Designing a minibinder for a chitin-binding domain protein

A tyrosine, offering both an aromatic ring and a hydrogen-bonding hydroxyl, sits among phenylalanines and valines on the strands of our target, a chitin-binding type-2 domain-containing protein from Sarcoptiformes.

Target sequence: MARIYFTLTVVMVLTLVSTNMAQKSRVKRQSNAYRFASGVEFVVPEIRESFSCENRDYGYYADIDNNCQVFHVCVPPAQQFSFFCPNTTIFDQRLLVCQDESFATPCRDAERFYVINQNFGVTDPEKLITI

Starting minibinder, 94 residues: SKAIEKARKKFEKLKERVEKGDPSLTPEKVNEELEEIVEDLIEEEGEDSEAAQALIIVLIMNYRTRLLVKDPKLLIENSLNNMEQMIDYLEENQ

Modelled complex:
């Protein structure tokens, strides 16, 4: 099975599924926010639960209130998946990757780069927003 | 579930090959193998299952990062970490 065909099919299916999941979503699915895999307590001992995906576009959002040691994936209208960056890395909002803090986009600047999420569904590298 | 257990086993084998420095494991090949793991789970549980939906999100995350990051070691580490955290979440919530 060709990788490119699979990837494009997955993206197309997910846009349709996101619409259907939004119709089926309940308050209970929103309450799955901040459900982390084991190990988060060694990176962020006291998590601040201030971030919400409500009214946000699909995409990746560094959690500034947790010093970008946490990030979230938002699936409209409000579904949220929460992740943590391992060790001493933080989520670089410009590159969408956990990276060594000394090389990363500064956490205080992350909100300025949330606009990169407008690249969802864009497959042409020349049309990507690269701030 | 049985499908999640299979996904975990395939993931751990891939992770072990990366840790051993298998030269065939480029960022593209790692993502291809992660895609195969998710395809197998979809075949067993259906694409509408919660597990399938969650793992597809990780595949999209990893694809998007590949468009932006050029360091192959960083890309591979990011891809594995994202998938591992989602598999851990699914195992803890089944």
């Amino acid at each position: 099975m060709a990788r490119i065909y699979f990837t494009l099919t997955v993206v197309m299916v997910l846009t349709l599924v996101s619409t259907n999941m939004a119709q089926k979503s309940r308050v209970k699915r929103q309450s799955n926010a901040y459900r982390f895999a084991s190990g988060v307590e060694f990176v962020v001992p006291e998590i601040r639960e201030s971030f919400s995906c409500e009214n946000r576009d699909y995409g990746y959002y560094a959690d500034i209130d947790n010093n970008c040691q946490v990030f979230h994936v938002c699936v409209p209208p409000a579904q949220q998946f929460s992740f943590f960056c391992p060790n001493t890395t933080i989520f670089d909002q410009r590159l969408l990757v956990c990276q060594d803090e000394s090389f990363a986009t500064p956490c205080r600047d992350a909100e300025r780069f949330y606009v990169i999420n407008q690249n969802f569904g864009v497959t042409d590298p020349e049309k990507l927003i690269t701030i | 579930s049985k499908a999640i257990e299979k996904a975990r086993k395939k993931f751990e084998k891939l992770k072990e090959r990366v840790e051993k420095g298998d030269p065939s494991l480029t960022p593209e090949k790692v993502n291809e193998e992660l895609e195969e793991i998710v395809e197998d789970l979809i075949e067993e549980e259906g694409e509408d299952s919660e597990a399938a939906q969650a793992l597809i999100i990780v595949l999209i995350m990893n694809y998007r990062t590949r468009l932006l990051v050029k360091d192959p070691k960083l890309l591979i580490e990011n891809s594995l970490n994202n998938m591992e955290q989602m598999i851990d979440y699914l195992e803890e919530n089944q």

That tyrosine is target Y60, and the binder faces it and its neighbors mainly with helices 3 and 4. All structures and binding outcomes here are computed, and none has been checked by experiment. Each design makes one or more swaps in the template, meaning the best design so far, and is compared with it.

Q: How would A54M, on helix 3, change the binder's engagement with the target?

A: It strengthens predicted engagement. Alanine only grazes target F81, whereas methionine rests against the ring, probably because its longer hydrophobic chain spans the gap. Binder N78 also gains a hydrogen bond to the backbone of target C98. This design becomes the template.

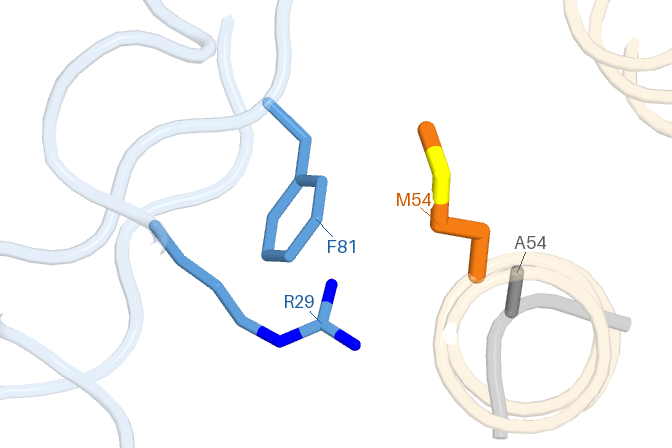
A54M beside target R29 and F81, with the old side chain gray, the new one orange and target residues blue. Here and below, any dashes link polar atoms that lie close in one sampled model; the text follows the consensus of the predictions, so the two can differ.

Q: With I60K+T65I, both on helix 3, would the binder hold the target more firmly?

A: Yes, more firmly, by prediction. Binder position 65 trades a hydrogen bond to the backbone of target L96 for nonpolar contact with that leucine, still touching V97. At binder position 60, lysine gives up isoleucine's contact with target F120 and just brushes Y58 and Y60. Isoleucine plausibly suits the greasy L96 patch, but the pose shifts and neither swap can be credited alone. Both are carried forward.

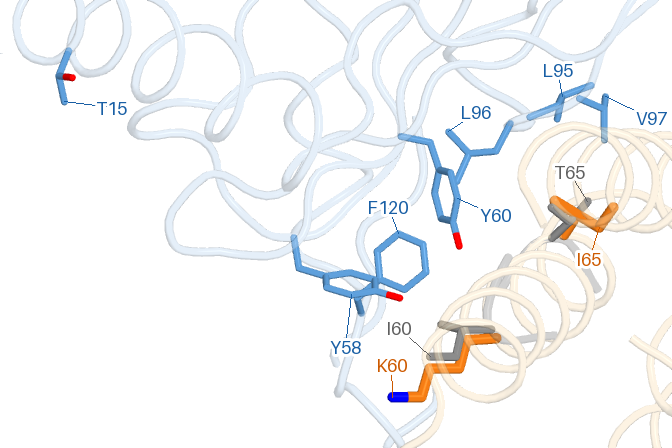
I60K+T65I with target T15, Y58, Y60, L95, L96, V97 and F120.

Q: Is Q85F, on helix 4, a stronger binder than the template, or a weaker one?

A: A far weaker one, as modelled. Like glutamine, phenylalanine lies against target F83 and F84, but it cannot make glutamine's hydrogen bond to the F84 backbone. The binder shifts, and its E92 loses a bond to the backbone of target S38. The template keeps Q85.

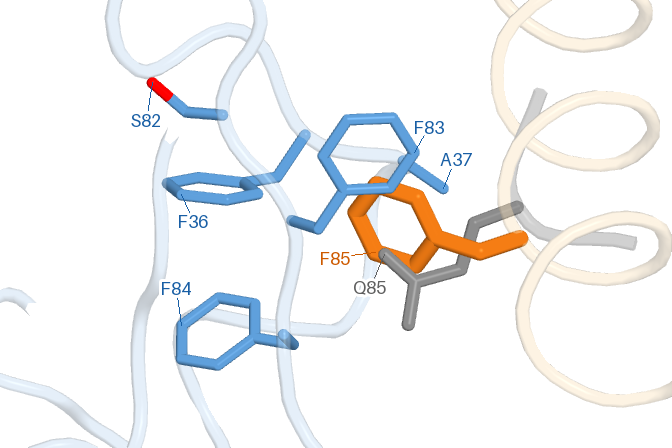
Q85F with target F36, A37, S82, F83 and F84.

Q: Will the target be bound less tightly after Q85G?

A: Yes, much less tightly, the prediction says. Glycine gives up both the packing and the hydrogen bond, and a new bond from binder N93 to target R35 does not compensate. Since a large ring and no side chain both do badly, glutamine's amide probably matters. The swap is dropped.

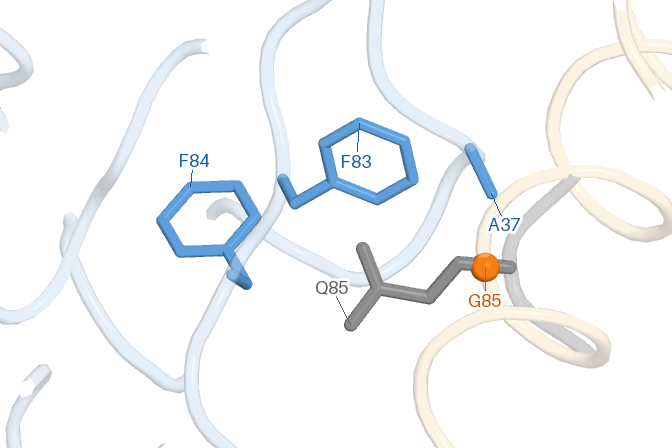
Q85G with target A37, F83 and F84.

Q: Would you expect M61A, on helix 3, to loosen the binder's hold?

A: No, it tightens the predicted hold. Alanine loses methionine's contacts with target F71 and V73 but keeps the packing and backbone hydrogen bond with Y60. The binder resettles, shedding some contacts around target V97 while its E50 reaches target Q30 and its M54 reaches Q30 and N32. A smaller side chain may let the helix seat better. A61 joins the template.

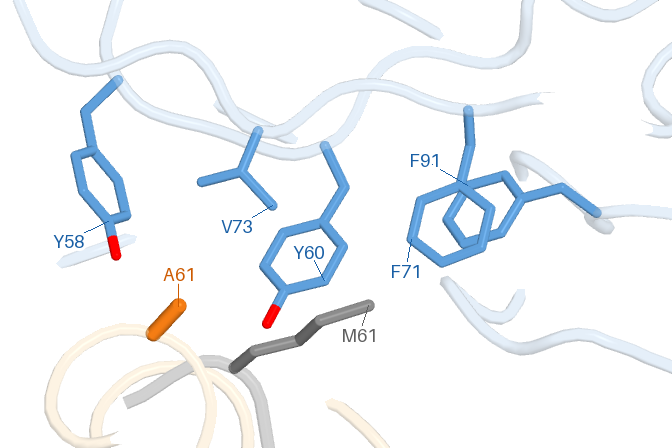
M61A with target Y58, Y60, F71, V73 and F91.

Q: What is your best estimate: does V69M+Q85Y strengthen, weaken or preserve binding?

A: It weakens it greatly, by the computed estimate. In the template, V69, in the loop between helices 3 and 4, touches target V97, and Q85 bonds to target F84. The variant cannot be placed reliably, so its contacts are unknown. Earlier swaps make losing Q85 the likely cause, though V69M may contribute. Neither is kept.

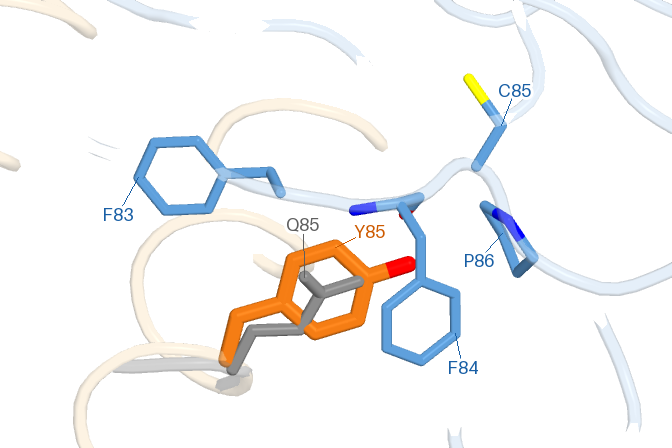
Q85Y laid onto the earlier design's pose, with target F83, F84, C85 and P86.

Q: How would I65Q, on helix 3, change engagement?

A: It sharply weakens modelled engagement. In the current template, isoleucine nestles among target Y60, L96 and F120. Glutamine touches Y60 and V97 and bonds to the L96 backbone, but no longer packs with L96 or F120. A hydrogen bond seems a poor exchange for that hydrophobic fit, and I65 stays.

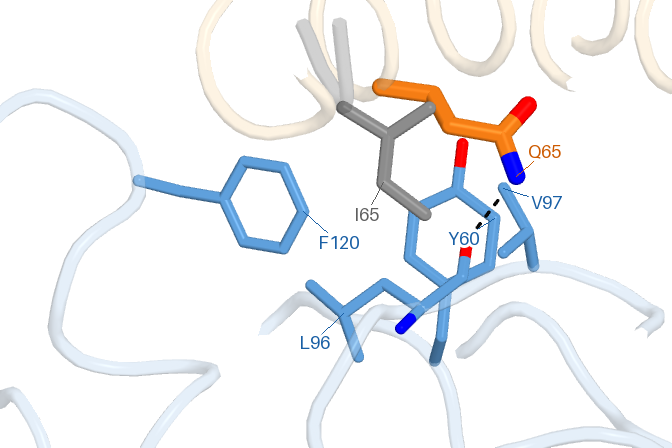
I65Q with target Y60, L96, V97 and F120.

Q: Would E50S+I65W, both on helix 3, give a firmer hold?

A: No, a far less firm one is predicted. Serine hydrogen-bonds to target Q30, where glutamate simply rests. Tryptophan bonds to the backbone of target L96 and lies against L96 and V97, losing isoleucine's contacts with Y60 and F120. It may be too bulky for that niche, although its effect is not isolated. Both swaps are discarded.

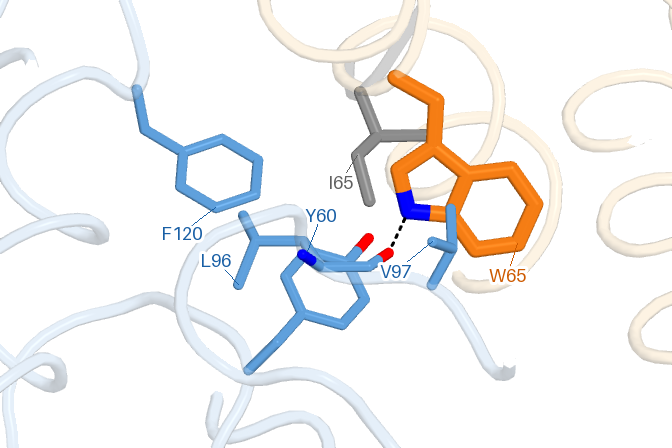
I65W with target Y60, L96, V97 and F120.

Q: Which better describes A61V, on helix 3: stronger than the template, or weaker?

A: Much weaker, by prediction. Valine keeps the interactions with target Y60 and adds V73, but the pose moves, and binder E50 and M54 lose their contacts in the target's Q30 to N32 stretch. Methionine also reaches V73 and also trails alanine, suggesting that bulk here disturbs the seating of the helix. A61 remains.

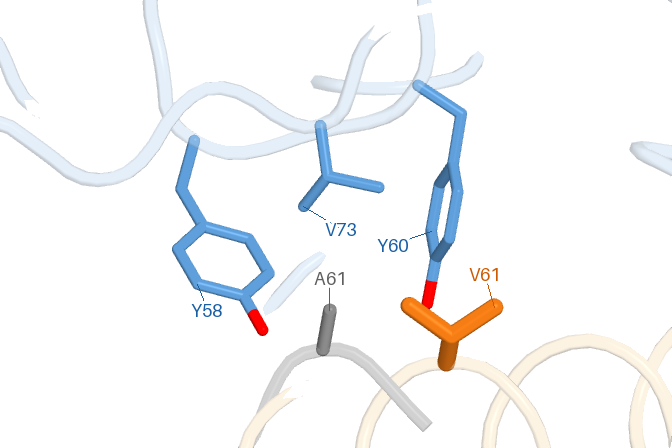
A61V with target Y58, Y60 and V73.

Q: Will the target be bound less tightly after E92S, near the end of helix 4?

A: No, about equally tightly, as computed. Glutamate bonds to both the side chain and the backbone of target S38. Serine keeps the backbone bond and the contact with target A37, which apparently suffice. With no clear gain, the template is unchanged.

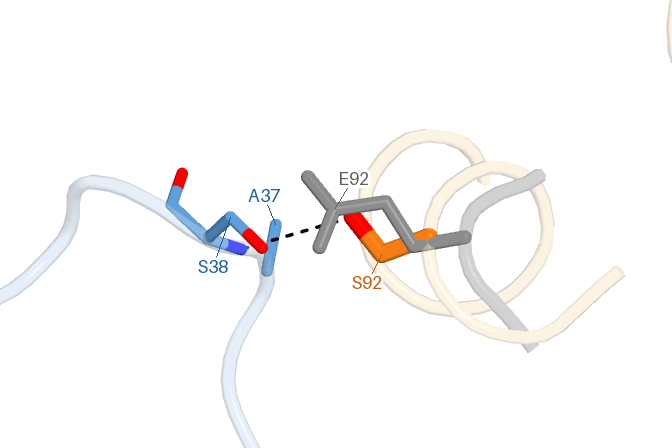
E92S with target A37 and S38.

Q: Would you expect Y89E, on helix 4, to loosen the hold?

A: No, the predicted hold is essentially unchanged. Tyrosine leans on target N32 and R35, while glutamate leaves N32 and forms a salt bridge with R35. Pairing the charges may roughly repay the loss of the ring. The template retains Y89.

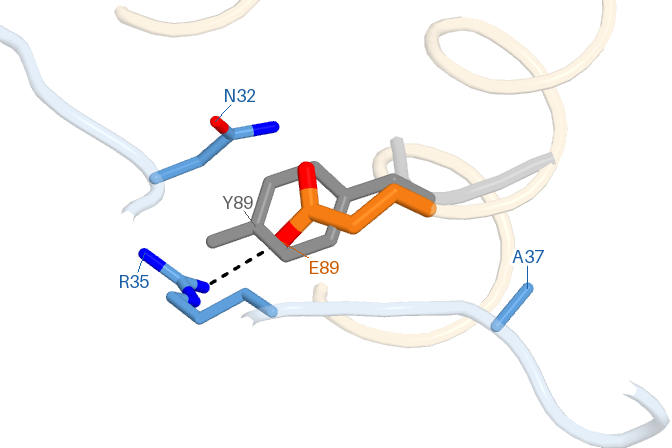
Y89E with target N32, R35 and A37.

Q: By your estimate, does E92L strengthen, weaken or preserve binding?

A: It weakens predicted binding severely. Leucine still touches target A37 and S38, but its side chain cannot hydrogen-bond, and both bonds to S38 vanish. Binder E50 and M54 also lose target Q30. Taken with the serine result, this suggests that the end of helix 4 needs a polar tether. E92 stays.

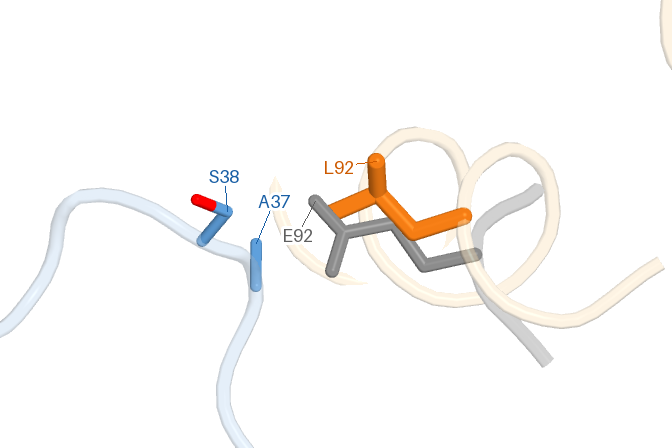
E92L with target A37 and S38.

Q: How would E50N, early in helix 3, change engagement?

A: It leaves computed engagement about the same. Glutamate rests against target Q30, and the shorter asparagine hardly reaches it, so this contact alone probably contributes little. The swap is not carried forward.

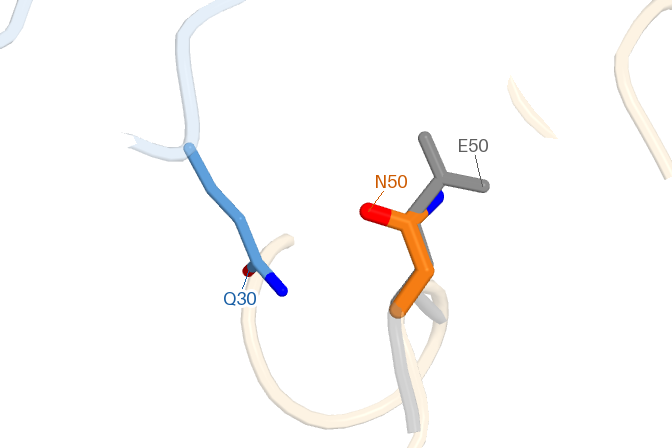
E50N with target Q30.

Q: With R64E+N82Q, on helices 3 and 4 respectively, would the binder hold on more firmly?

A: No, about as firmly as before, in the model. Binder position 64 touches target Y58 and F120 with either charge. Glutamine keeps asparagine's contacts with target F71 and F83 and adds packing and a hydrogen bond with Y60. The swaps may each be neutral or may cancel, and neither is adopted.

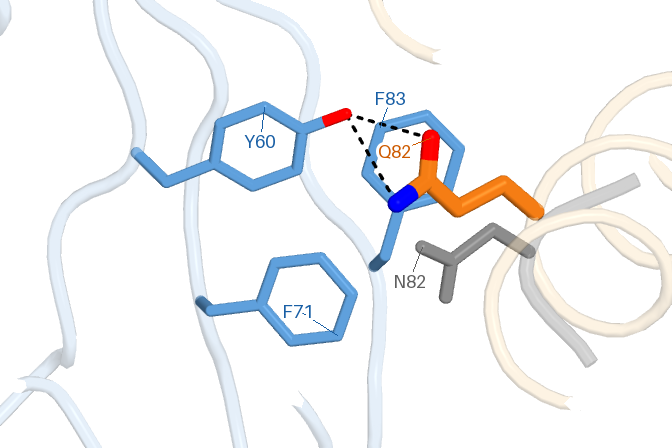
N82Q with target Y60, F71 and F83.

Q: Is V58P+N81H a stronger binder than the template, or a weaker one?

A: A far weaker one is predicted. On helix 3, proline loses valine's contact with target F83 and only skims Y60. On helix 4, histidine still touches target P86 but loses asparagine's bond to the F84 backbone. The pose shifts too. Proline tends to disrupt helices, but either swap could be responsible, and both are dropped.

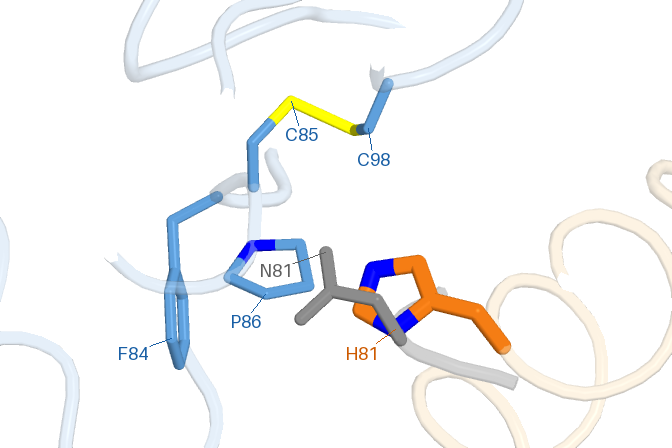
N81H with target F84, C85, P86 and C98.

Q: Will the target be bound less tightly after Q85Y+E92V, both on helix 4?

A: Yes, far less tightly, as modelled. Tyrosine finds target F71, F83 and P86, and valine touches target A37, but the hydrogen bonds to F84 and S38 are gone. As with the single swaps at these positions, packing seems unable to replace those bonds. The template stands.

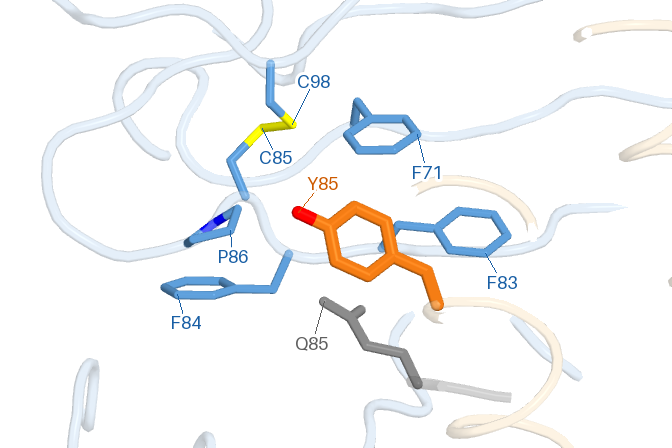
Q85Y with target F71, F83, F84, C85, P86 and C98.

Q: Would you expect I57A, on helix 3, to loosen the hold?

A: No, the computed hold is much the same. Alanine still meets target F81, although binder M54 loses that ring and binder Y89 loses target N32. Isoleucine's extra bulk appears dispensable, but without a gain the template keeps it.

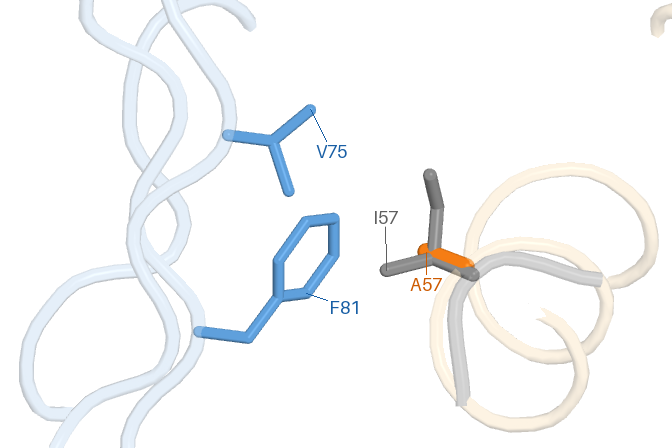
I57A with target V75 and F81.

Q: What is your estimate for E92D: is binding strengthened, weakened or preserved?

A: Preserved, by this prediction. The shorter aspartate loses the bond to the side chain of target S38 but, like serine, keeps the backbone bond and the A37 contact. That backbone bond again looks like the important one. The template is unchanged.

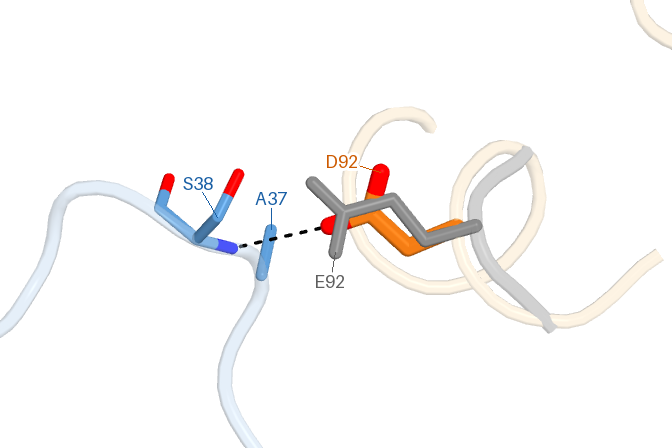
E92D with target A37 and S38.

The best design overall is A54M+I60K+M61A+T65I. It is predicted to bind far better than the start, with a confidently modelled interface.

Final sequence: SKAIEKARKKFEKLKERVEKGDPSLTPEKVNEELEEIVEDLIEEEGEDSEAAQMLIIVLKANYRIRLLVKDPKLLIENSLNNMEQMIDYLEENQ

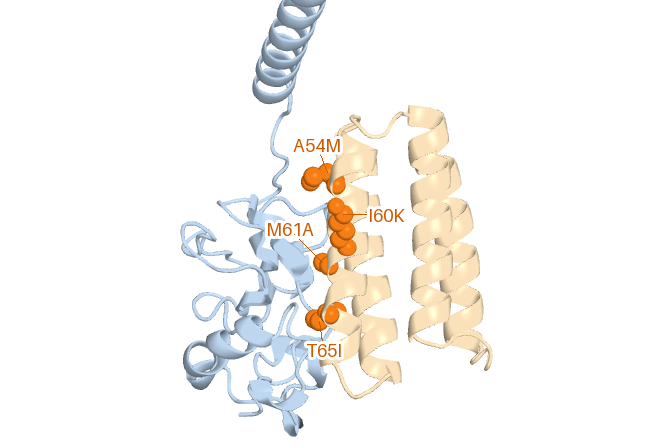
The final complex, with the target pale blue, the binder pale orange and side chains that differ from the start as orange spheres.

On binder helix 3, the predictions favor hydrophobic side chains of well-matched size: methionine at 54 to reach target F81, a small alanine at 61 against target Y60, and isoleucine at 65 among target Y60, L96 and F120. Lysine at binder position 60 comes along with I65, but its own value is unknown.

On helix 4, they favor polar side chains that bond to the target's backbone: glutamine at 85 for target F84, and glutamate, aspartate or serine at 92 for target S38. Binder N78 and N81 make similar bonds, though neither is tested alone. Binder positions 50, 57 and 89 tolerate the swaps tried, as do 64 and 82 when changed together.

The predictions disfavor extra bulk at binder position 61, glutamine at 65, replacing Q85 with a ring or glycine, and a nonpolar side chain at 92. Tryptophan at 65, proline at 58 and histidine at 81 are suspect, on the evidence of paired swaps only. In these models, an added contact is no gain when it unseats helix 3 or costs helix 4 a hydrogen bond to the target's backbone.